# Variants of an antibody Fv against a lichenan-specific PTS IIA component

The starting design is an antibody Fv modelled across the helices of the PTS system lichenan oligosaccharide-specific IIA component (Lac family) from Bacillaceae.

Target sequence: MGLSRGEQMETAEQLAFQLILHSGNGRSLAMEALLLAKEKKWDEAEQKLEEANQELIEAHSIQAGLLTNEAKGEKVSISLLFIHAQDHLMNAITVKELCEEILQLWKHLGEVSSS

Starting design: VH: EVQLVQSGAEVKKPGESLKISCKGSGYLFTLGYIGWVRQMPGKGLEWMGIIFLDDSFIRYSPSFQGQVTISADKSITTAYLQWSSLKASDTAMYYCARLRVTGIKAEIYWGQGTLVTVSS VL: DIVMTQTPLSSPVTLGQPASISCRSSQSLLFNNGYNYLSWLQQRPGQPPRLLIYKASNRFSGVPDRFSGSGAGTDFTLKISRVEAEDVGVYYCMQDLLFPATFGGGTKVEIK

A model of the two together, with the target as the first chain:
């Protein structure tokens, strides 16, 4: 439970690396959903959005240890890289939510055009 | 579908500069990250570094920090690996790869490789 | 850097028989989210690597079910239940828990 300086740095780098990877994956999948929606492949687009959501759930899971360690009184070293990784996570969440709304808008426009 | 096409093989002398390329197809190239992997003759694989294309954030593996430069040009969907002064020990196959590892799924796209030969 | 150690270095196998490849990491790849950040790659002669298994045990799309991954923490295994001629190549384990991602030294599978 107490971490050495070297262990604190490894933990922070692990968190930042994994946050960047999962956040990037989530954002990319959400944007892929929009490309599928432009081709009116609605089911495939919704599948991509669900995959994006699973990536963001995994990003949240990566953060869970910080809350547990802080509840035990342990401190996690925070770097500028880790702060940057958190920005990527929040941006990915925002992009995914907007892509969900845009998908619904395009579905609505498709219904209006065909009616 | 993502496709990564690398520049052709190179034969160079020690001390020369070199820049090899990895061109991605499609709009999605700029939304992810590209990594470079070295494979020395008869040896295994080594990650050299990664670039996140949307903000050009670069991370080098420690043994490659200061040895190579990773860059990208988003307007032509291309990532680069370059040396200012080649050594004979830089003789290797170089792959670019786009890595996406999701929860249940993973997607990894590899370029075909660029053989770099550095000899006198 | 996390060191990945593979055994054996070479695995000559009779066609149709099983093969087993071991990978050990210098530190646990099990993260507090319950996932083991370990992948298995195949490199056929003259080709780039391809993904077989991710997160220790999940088969990538299009990979035959004769390939399976198991293990947790620091010890992982790739099994090929019935080796076919197309399975000849070098197999790598790879961790992506800690940057830089690192590979094992490789295991050459060949038909004897």
């Amino acid at each position: 439970m107490g971490l050495s300086r070297g262990e604190q740095m490894e933990t922070a780098e692990q968190l930042a690396f994994q946050l960047i990877l999962h956040s990037g994956n989530g954002r990319s999948l959400a944007m892929e959903a929009l490309l599928l929606a432009k081709e009116k492949k609605w089911d495939e687009a919704e599948q991509k959005l669900e995959e994006a959501n699973q990536e963001l759930i995994e990003a949240h899971s990566i953060q869970a240890g910080l809350l547990t360690n802080e509840a035990k009184g342990e401190k996690v070293s925070i770097s500028l890289l880790f702060i940057h990784a958190q920005d990527h996570l929040m941006n990915a969440i925002t992009v995914k939510e907007l892509c969900e709304e845009i998908l619904q808008l395009w579905k609505h426009l498709g219904e209006v055009s065909s009616s | 579908e993502v496709q990564l096409v690398q520049s052709g093989a190179e034969v160079k002398k020690p001390g020369e500069s070199l820049k090899i390329s990895c061109k991605g197809s499609g709009y999605l190239f700029t939304l992810g990250y590209i990594g470079w992997v070295r494979q020395m003759p008869g040896k295994g694989l080594e990650w050299m570094g990664i670039i996140f294309l949307d903000d050009s954030f670069i991370r080098y593996s420690p043994s490659f920090q200061g040895q190579v430069t990773i860059s990208a040009d988003k307007s032509i969907t291309t990532a680069y690996l370059q040396w200012s002064s080649l050594k004979a020990s830089d003789t290797a196959m170089y792959y670019c790869a786009r890595l996406r590892v999701t929860g249940i799924k993973a997607e990894i796209y590899w370029g075909q490789g660029t053989l770099v030969t550095v000899s006198s | 850097d996390i060191v990945m150690t593979q055994t054996p270095l070479s695995s000559p196998v009779t066609l149709g028989q099983p093969a087993s490849i071991s990978c050990r990491s210098s530190q646990s790849l099990l993260f507090n989210n319950g996932y083991n950040y370990l992948s298995w790659l195949q490199q056929r002669p003259g080709q780039p690597p391809r993904l077989l298994i991710y997160k220790a045990s999940n088969r990538f799309s299009g990979v035959p079910d004769r390939f399976s991954g198991s293990g947790a923490g620091t010890d992982f295994t790739l099994k090929i239940s019935r080796v076919e001629a197309e399975d000849v190549g070098v197999y790598y384990c790879m961790q992506d828990l800690l940057f830089p991602a690192t590979f094992g030294g490789g295991t050459k599978v060949e038909i004897k």

Binder residues are marked HC (heavy chain) or LC (light chain), and unmarked residues belong to the target. Numbering runs sequentially along each chain, not by an antibody scheme. Every structure and effect here is predicted, and none rests on a binding measurement.

CDR-H1 covers the hydrophobic M31 and L35, while CDR-H2 meets I20, R27, L81, H84 and H88. CDR-H3 lies along a polar, largely acidic stretch that includes E32, E51 and E55. The light chain sits around Q14, F17, Q18 and H22. Each step is compared with the parent sequence, meaning the best design up to that point.

## Step 1: HC T102R/K105H

HC T102 rests against N25 and E55, and HC K105 forms a salt bridge with E51. Changing both is predicted to be severely damaging, so the starting design remains the parent sequence. The model finds no reliable placement for the variant. Arginine may be too bulky for the threonine's space, but the effects of the two changes cannot be separated.

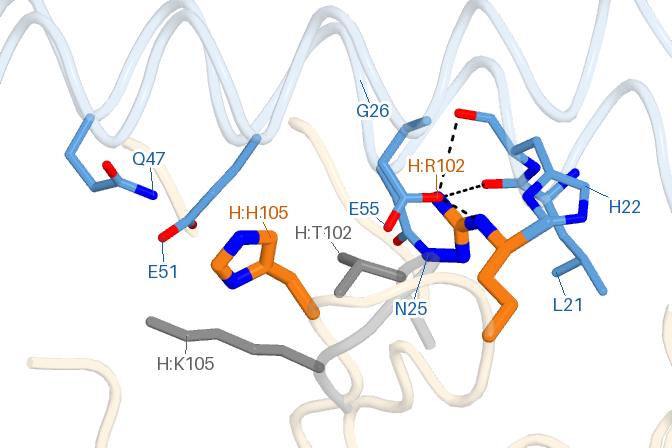
HC T102R/K105H near target N25, E51 and E55, with old side chains in gray, new ones in orange and target residues in blue. Throughout, dashed lines are the polar contacts of just the one model drawn; some don't hold up in repeat predictions, and the text doesn't count them.

## Step 2: HC Y33W/G103I

HC Y33 lies against L21, while HC G103 only grazes E55. The pair is expected to enhance affinity and is carried forward. The tryptophan keeps the L21 contact. The isoleucine meets H22 and E58, and its backbone hydrogen-bonds to E55, although LC Y35 loses E58. Extra buried surface is a plausible reason, and either change could contribute.

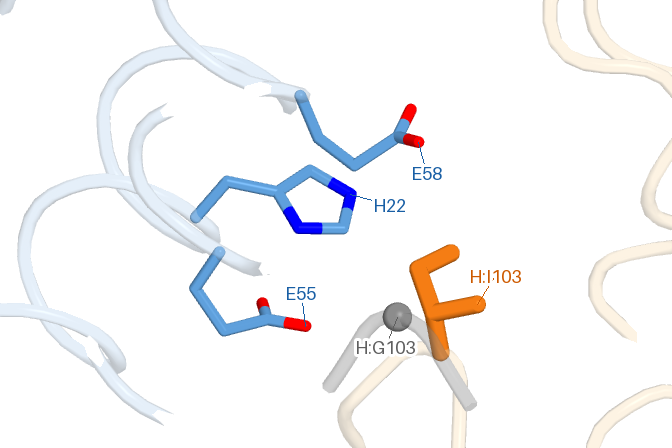
HC G103I with target H22, E55 and E58.

## Step 3: LC S28N

LC S28, in CDR-L1, makes a glancing contact with Q8. Asparagine is predicted to be neutral and is not kept. It has no lasting contact with the target, which suggests that this rim position contributes little.

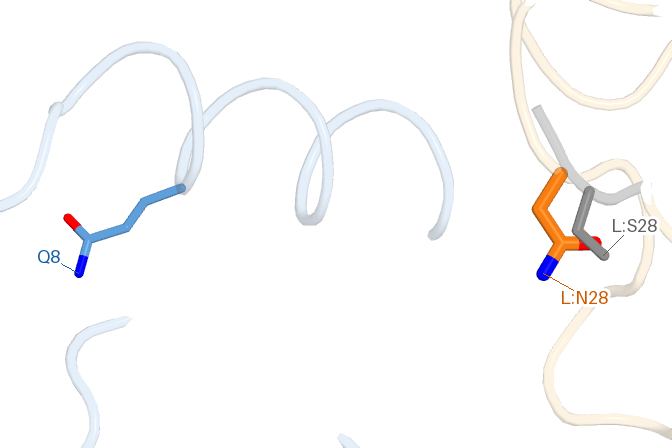
LC S28N beside target Q8.

## Step 4: HC F57L/I104L

HC F57 leans on L81 and H84, and HC I104 brushes E51 and Q54. The changes are predicted to be harmless, and the parent sequence stands. HC L57 keeps H84 but gives up L81, while HC L104 settles against E51 and Q54. Small losses and gains may cancel.

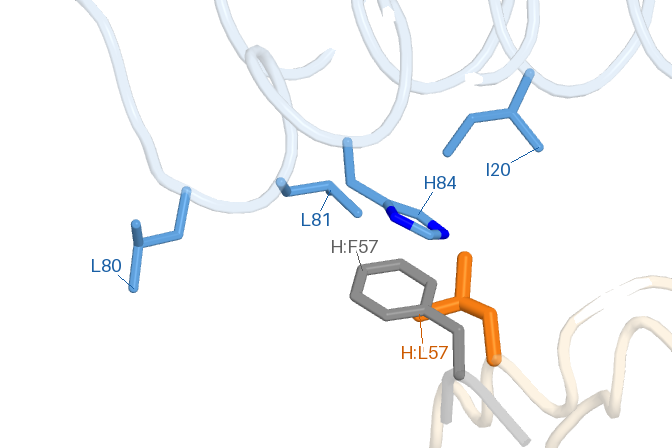
HC F57L among target I20, L81 and H84.

## Step 5: HC L31I and LC L97T

HC L31 contacts S28 and M31. LC L97 touches Q14 and hydrogen-bonds to Q18 through its backbone. This variant is less likely to bind, by the model, and is dropped. The isoleucine keeps the same partners, and the threonine retains the backbone bond but loses Q14. Contacts with L35 and H22 also lapse elsewhere while others form. Branching close to the backbone may fit less well than leucine at one or both sites.

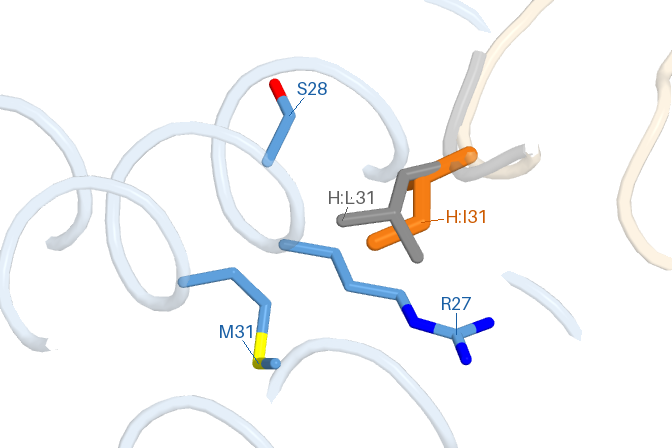
HC L31I with target R27, S28 and M31.

## Step 6: HC F57H

The HC F57 ring sits against L81 and H84. Histidine is predicted to be tolerated, with no gain to carry forward. Like leucine, it holds only H84, so this residue's contact with L81 appears dispensable.

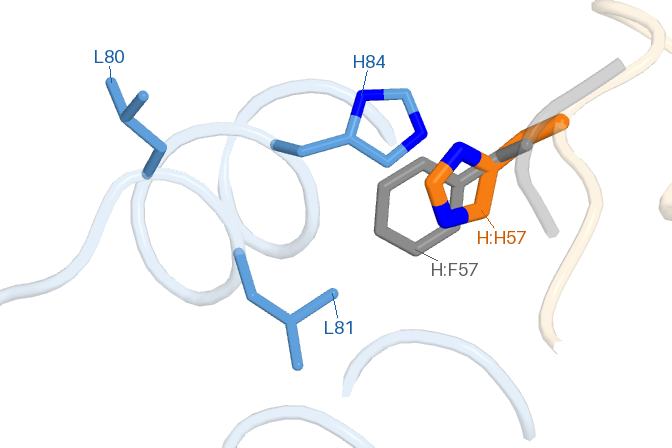
HC F57H near target L80, L81 and H84.

## Step 7: HC W33Y/R100K

HC W33 touches L21. HC R100 runs along N25 and L29, hydrogen-bonds to S28 and pairs with E32, close to the like-charged K48. The combination is expected to reduce affinity and is set aside. The restored tyrosine still meets L21, but lysine keeps only the E32 salt bridge. Its amine probably cannot replace arginine's broad, flat guanidinium group, though the smaller ring at HC 33 may share the cost.

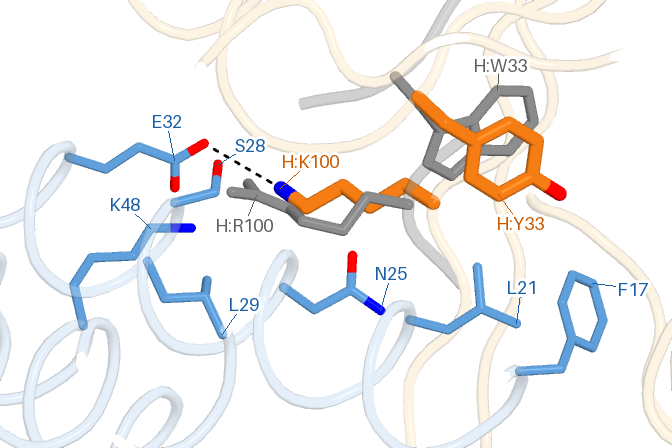
HC W33Y/R100K with target L21, N25, S28, L29 and E32.

## Step 8: HC F52M and LC S28D

HC F52 rests on H88, and LC S28 is just within reach of Q8. The pair is predicted to be neutral, leaving the parent sequence as it is. Methionine touches I20 as well as H88, and the aspartate finds no stable partner. A flexible hydrophobic side chain seems able to stand in for the ring.

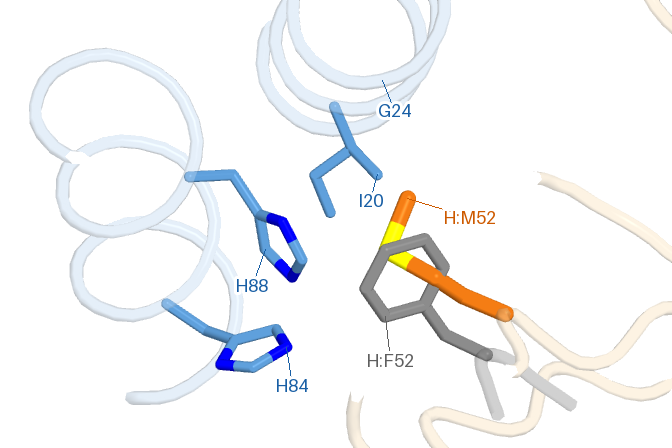
HC F52M among target I20, H84 and H88.

## Step 9: HC F57R and LC L30D

HC F57 contacts L81 and H84, while LC L30 skims Q8. The changes are predicted to be strongly deleterious and are discarded. No dependable pose emerges, so contacts cannot explain the loss. A charge beside the hydrophobic L81 may be costly, or the aspartate may unsettle CDR-L1.

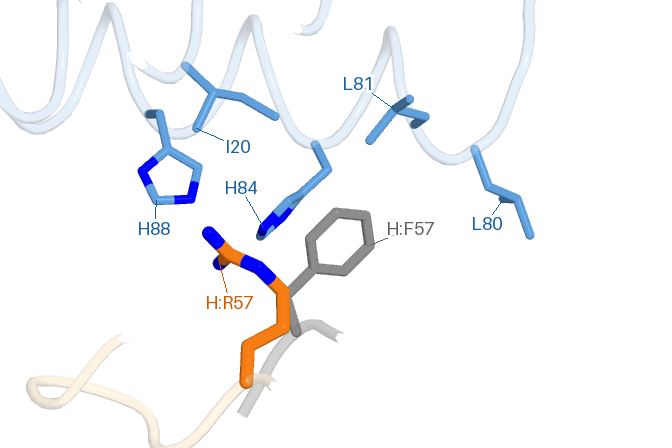
HC F57R near target I20, L81, H84 and H88.

## Step 10: HC K105R

HC K105 lies against E51 and forms a salt bridge with it. Arginine is predicted to be harmless but is not adopted. It keeps the bridge, and HC T102 gains a hydrogen bond to E51. The new side chain also approaches the positive K48, which may offset any gain.

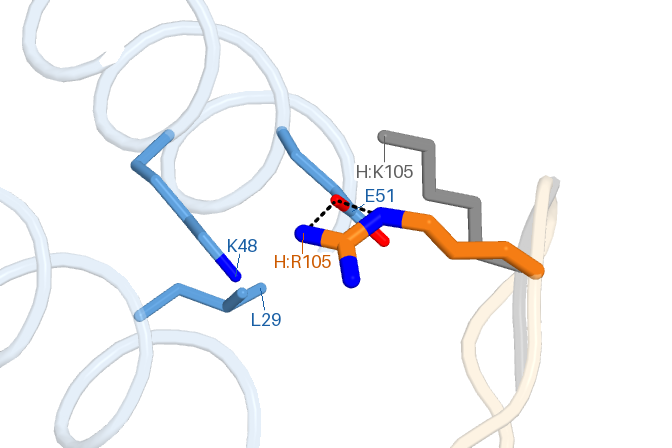
HC K105R with target K48 and E51.

## Step 11: LC A101Y

LC A101, in CDR-L3, has no persistent target contact. Tyrosine is predicted to be advantageous and joins the parent sequence. It only grazes F17, but the pose shifts. HC W33 and HC I50 now press on F17, and HC L31 trades M31 for R27, while HC I103 leaves H22 and HC R59 leaves L81. The benefit is probably indirect, arising from a closer fit around F17.

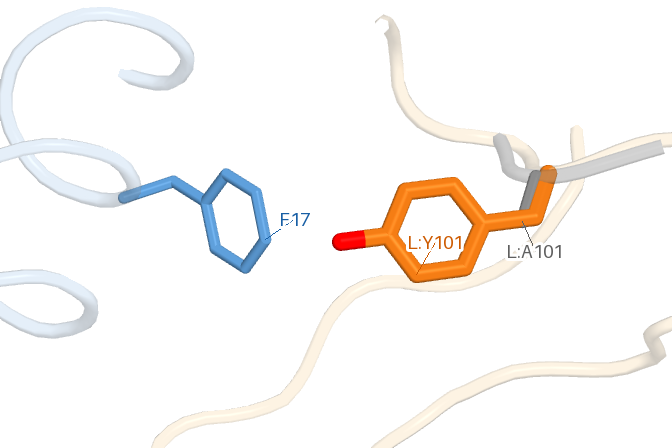
LC A101Y beside target F17, with the old binder laid onto the new pose.

## Step 12: HC I103N/K105Y

HC I103 touches E55 and E58, with a backbone hydrogen bond to E55, and HC K105 pairs with E51. The changes are predicted to be tolerated and are not retained. Asparagine preserves the E55 contacts and bonds to the backbone of Q54, while tyrosine has no steady partner. The E51 salt bridge therefore looks replaceable.

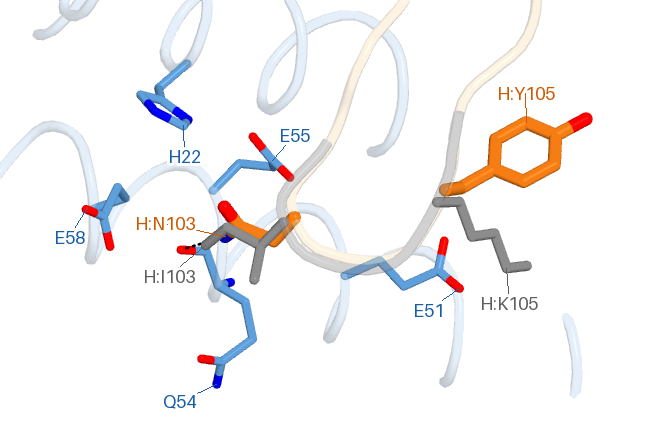
HC I103N/K105Y with target E51, Q54, E55 and E58.

## Step 13: HC D55H

HC D55 nestles against H84 and H88 and hydrogen-bonds to each. Histidine is predicted to be harmful, so the aspartate stays. The new ring touches H88 without those bonds, and the pose moves, drawing HC W33 away from F17 and I20. A compact carboxylate probably suits the target's histidines better than another ring does.

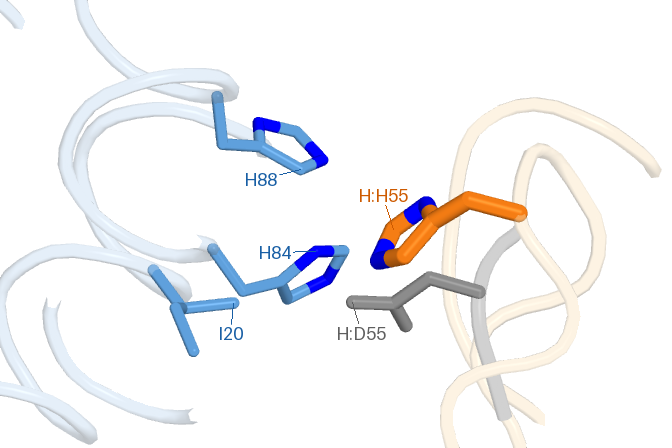
HC D55H near target I20, H84 and H88.

## Step 14: HC D55S

The same aspartate, bonded to H84 and H88, now becomes serine. This change is expected to reduce affinity and is rejected. Serine scarcely reaches the histidines, and in the shifted pose HC W33 again loses F17. Since both a larger and a smaller residue fall short, aspartate's reach and hydrogen bonding likely matter.

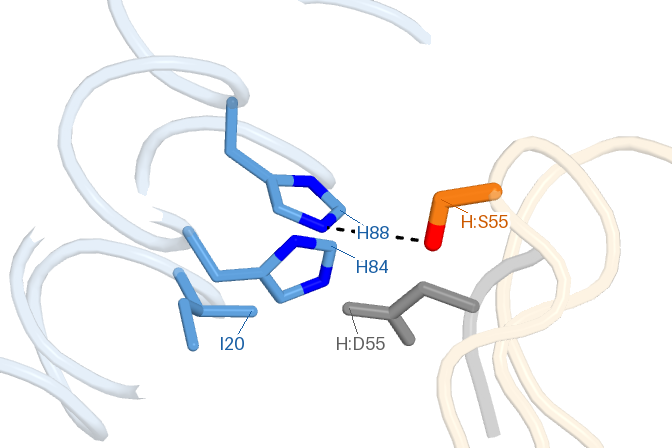
HC D55S with target I20, H84 and H88.

## Step 15: HC L28I and LC F31G

HC L28 lies on M31 and E32, and LC F31 touches R5. The pair is predicted to be neutral, and the parent sequence is unchanged. Isoleucine picks up L35 as HC Y27 loses it, and glycine makes no lasting contact. The ring at LC 31 appears to add little.

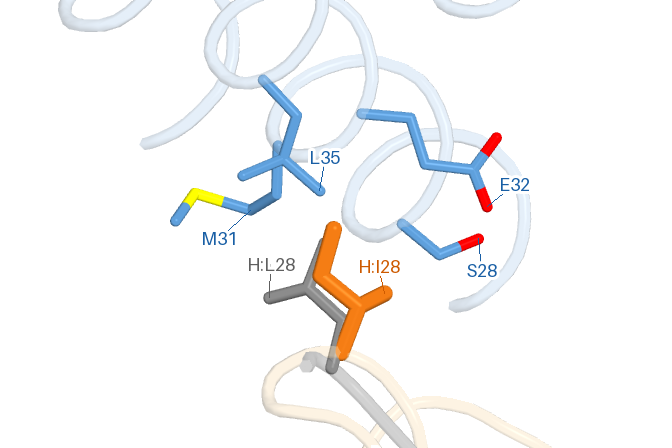
HC L28I among target M31, E32 and L35.

## Step 16: HC R100E

HC R100 contacts N25 and L29, bonds to S28 and forms a salt bridge with E32. With its charge reversed, the design is far less likely to bind, by the model, and arginine is retained. Glutamate loses these interactions and places a negative charge beside E32. Repulsion probably compounds the loss of packing and hydrogen bonding.

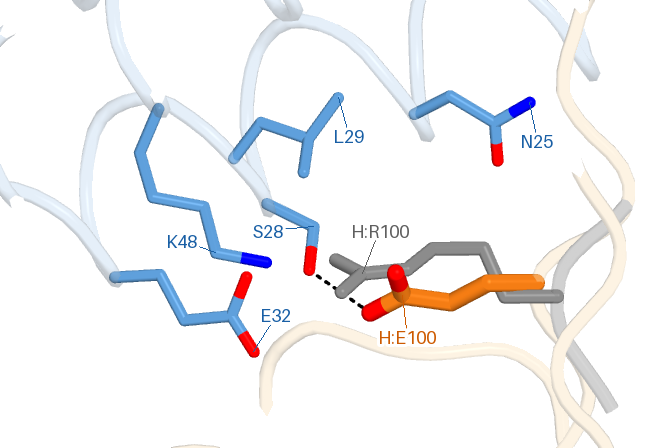
HC R100E with target N25, S28, L29, E32 and K48.

## Step 17: HC I104R and LC F31E

HC I104 rests against E51, and LC F31 against R5. The changes are predicted to be beneficial, and both are kept. Arginine lies along E51 and Q54 and hydrogen-bonds to Q54, while glutamate has no stable contact. HC K105 loses its E51 salt bridge, and HC R100 leaves N25. A long, positive side chain plausibly suits this acidic patch, though neither change is tested alone.

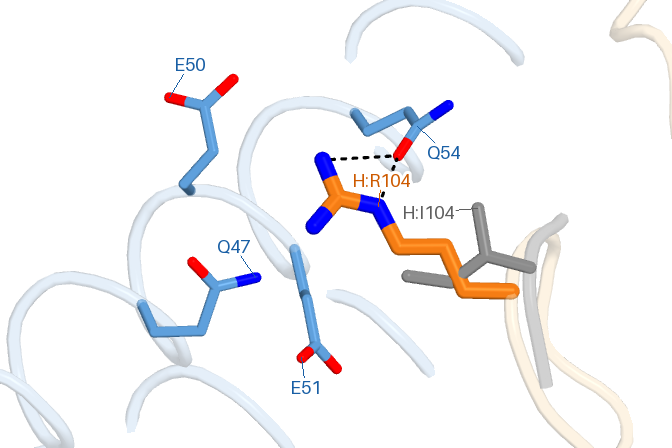
HC I104R near target E50, E51 and Q54.

## The resulting design

The best design overall carries HC Y33W/G103I/I104R and LC F31E/A101Y. By the model, it is far more likely to bind than the start, and its interface is predicted with confidence.

Final design: VH: EVQLVQSGAEVKKPGESLKISCKGSGYLFTLGWIGWVRQMPGKGLEWMGIIFLDDSFIRYSPSFQGQVTISADKSITTAYLQWSSLKASDTAMYYCARLRVTIRKAEIYWGQGTLVTVSS VL: DIVMTQTPLSSPVTLGQPASISCRSSQSLLENNGYNYLSWLQQRPGQPPRLLIYKASNRFSGVPDRFSGSGAGTDFTLKISRVEAEDVGVYYCMQDLLFPYTFGGGTKVEIK

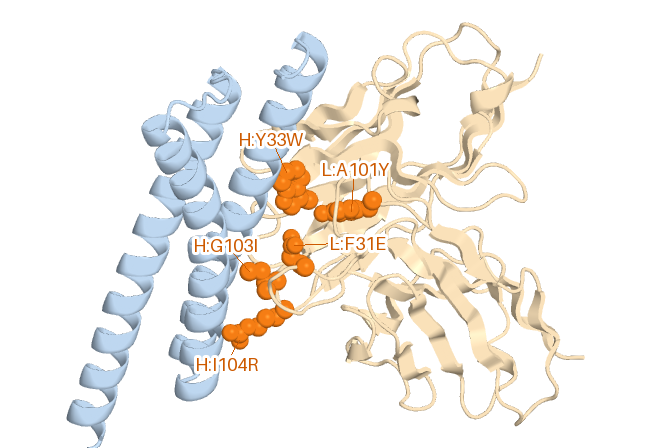
The whole final complex, with the target in pale blue, the binder in pale orange and side chains that differ from the start as orange spheres.

## What this target wants from a binder

The predictions most clearly favor arginine at HC 100, facing S28, L29 and E32, and aspartate at HC 55, bonded to H84 and H88. They also favor an aromatic and hydrophobic cover over F17, I20 and L21, supplied by HC W33, HC I50, HC F52, HC F57 and LC F99. Tyrosine at LC 101 seems to help seat that cover.

Along E51, Q54 and E55, the favored CDR-H3 has threonine at HC 102, isoleucine or asparagine making a backbone bond at HC 103, and arginine at HC 104, although this evidence comes from paired changes. There is latitude at HC 105, LC 28 and LC 31. HC 52 accepts methionine, and HC 57 accepts leucine or histidine.

The predictions argue against a negative charge at HC 100 and against histidine or serine at HC 55. They also disfavor HC T102R/K105H, HC W33Y/R100K, HC L31I with LC L97T, and HC F57R with LC L30D, without showing which member of each pair is responsible.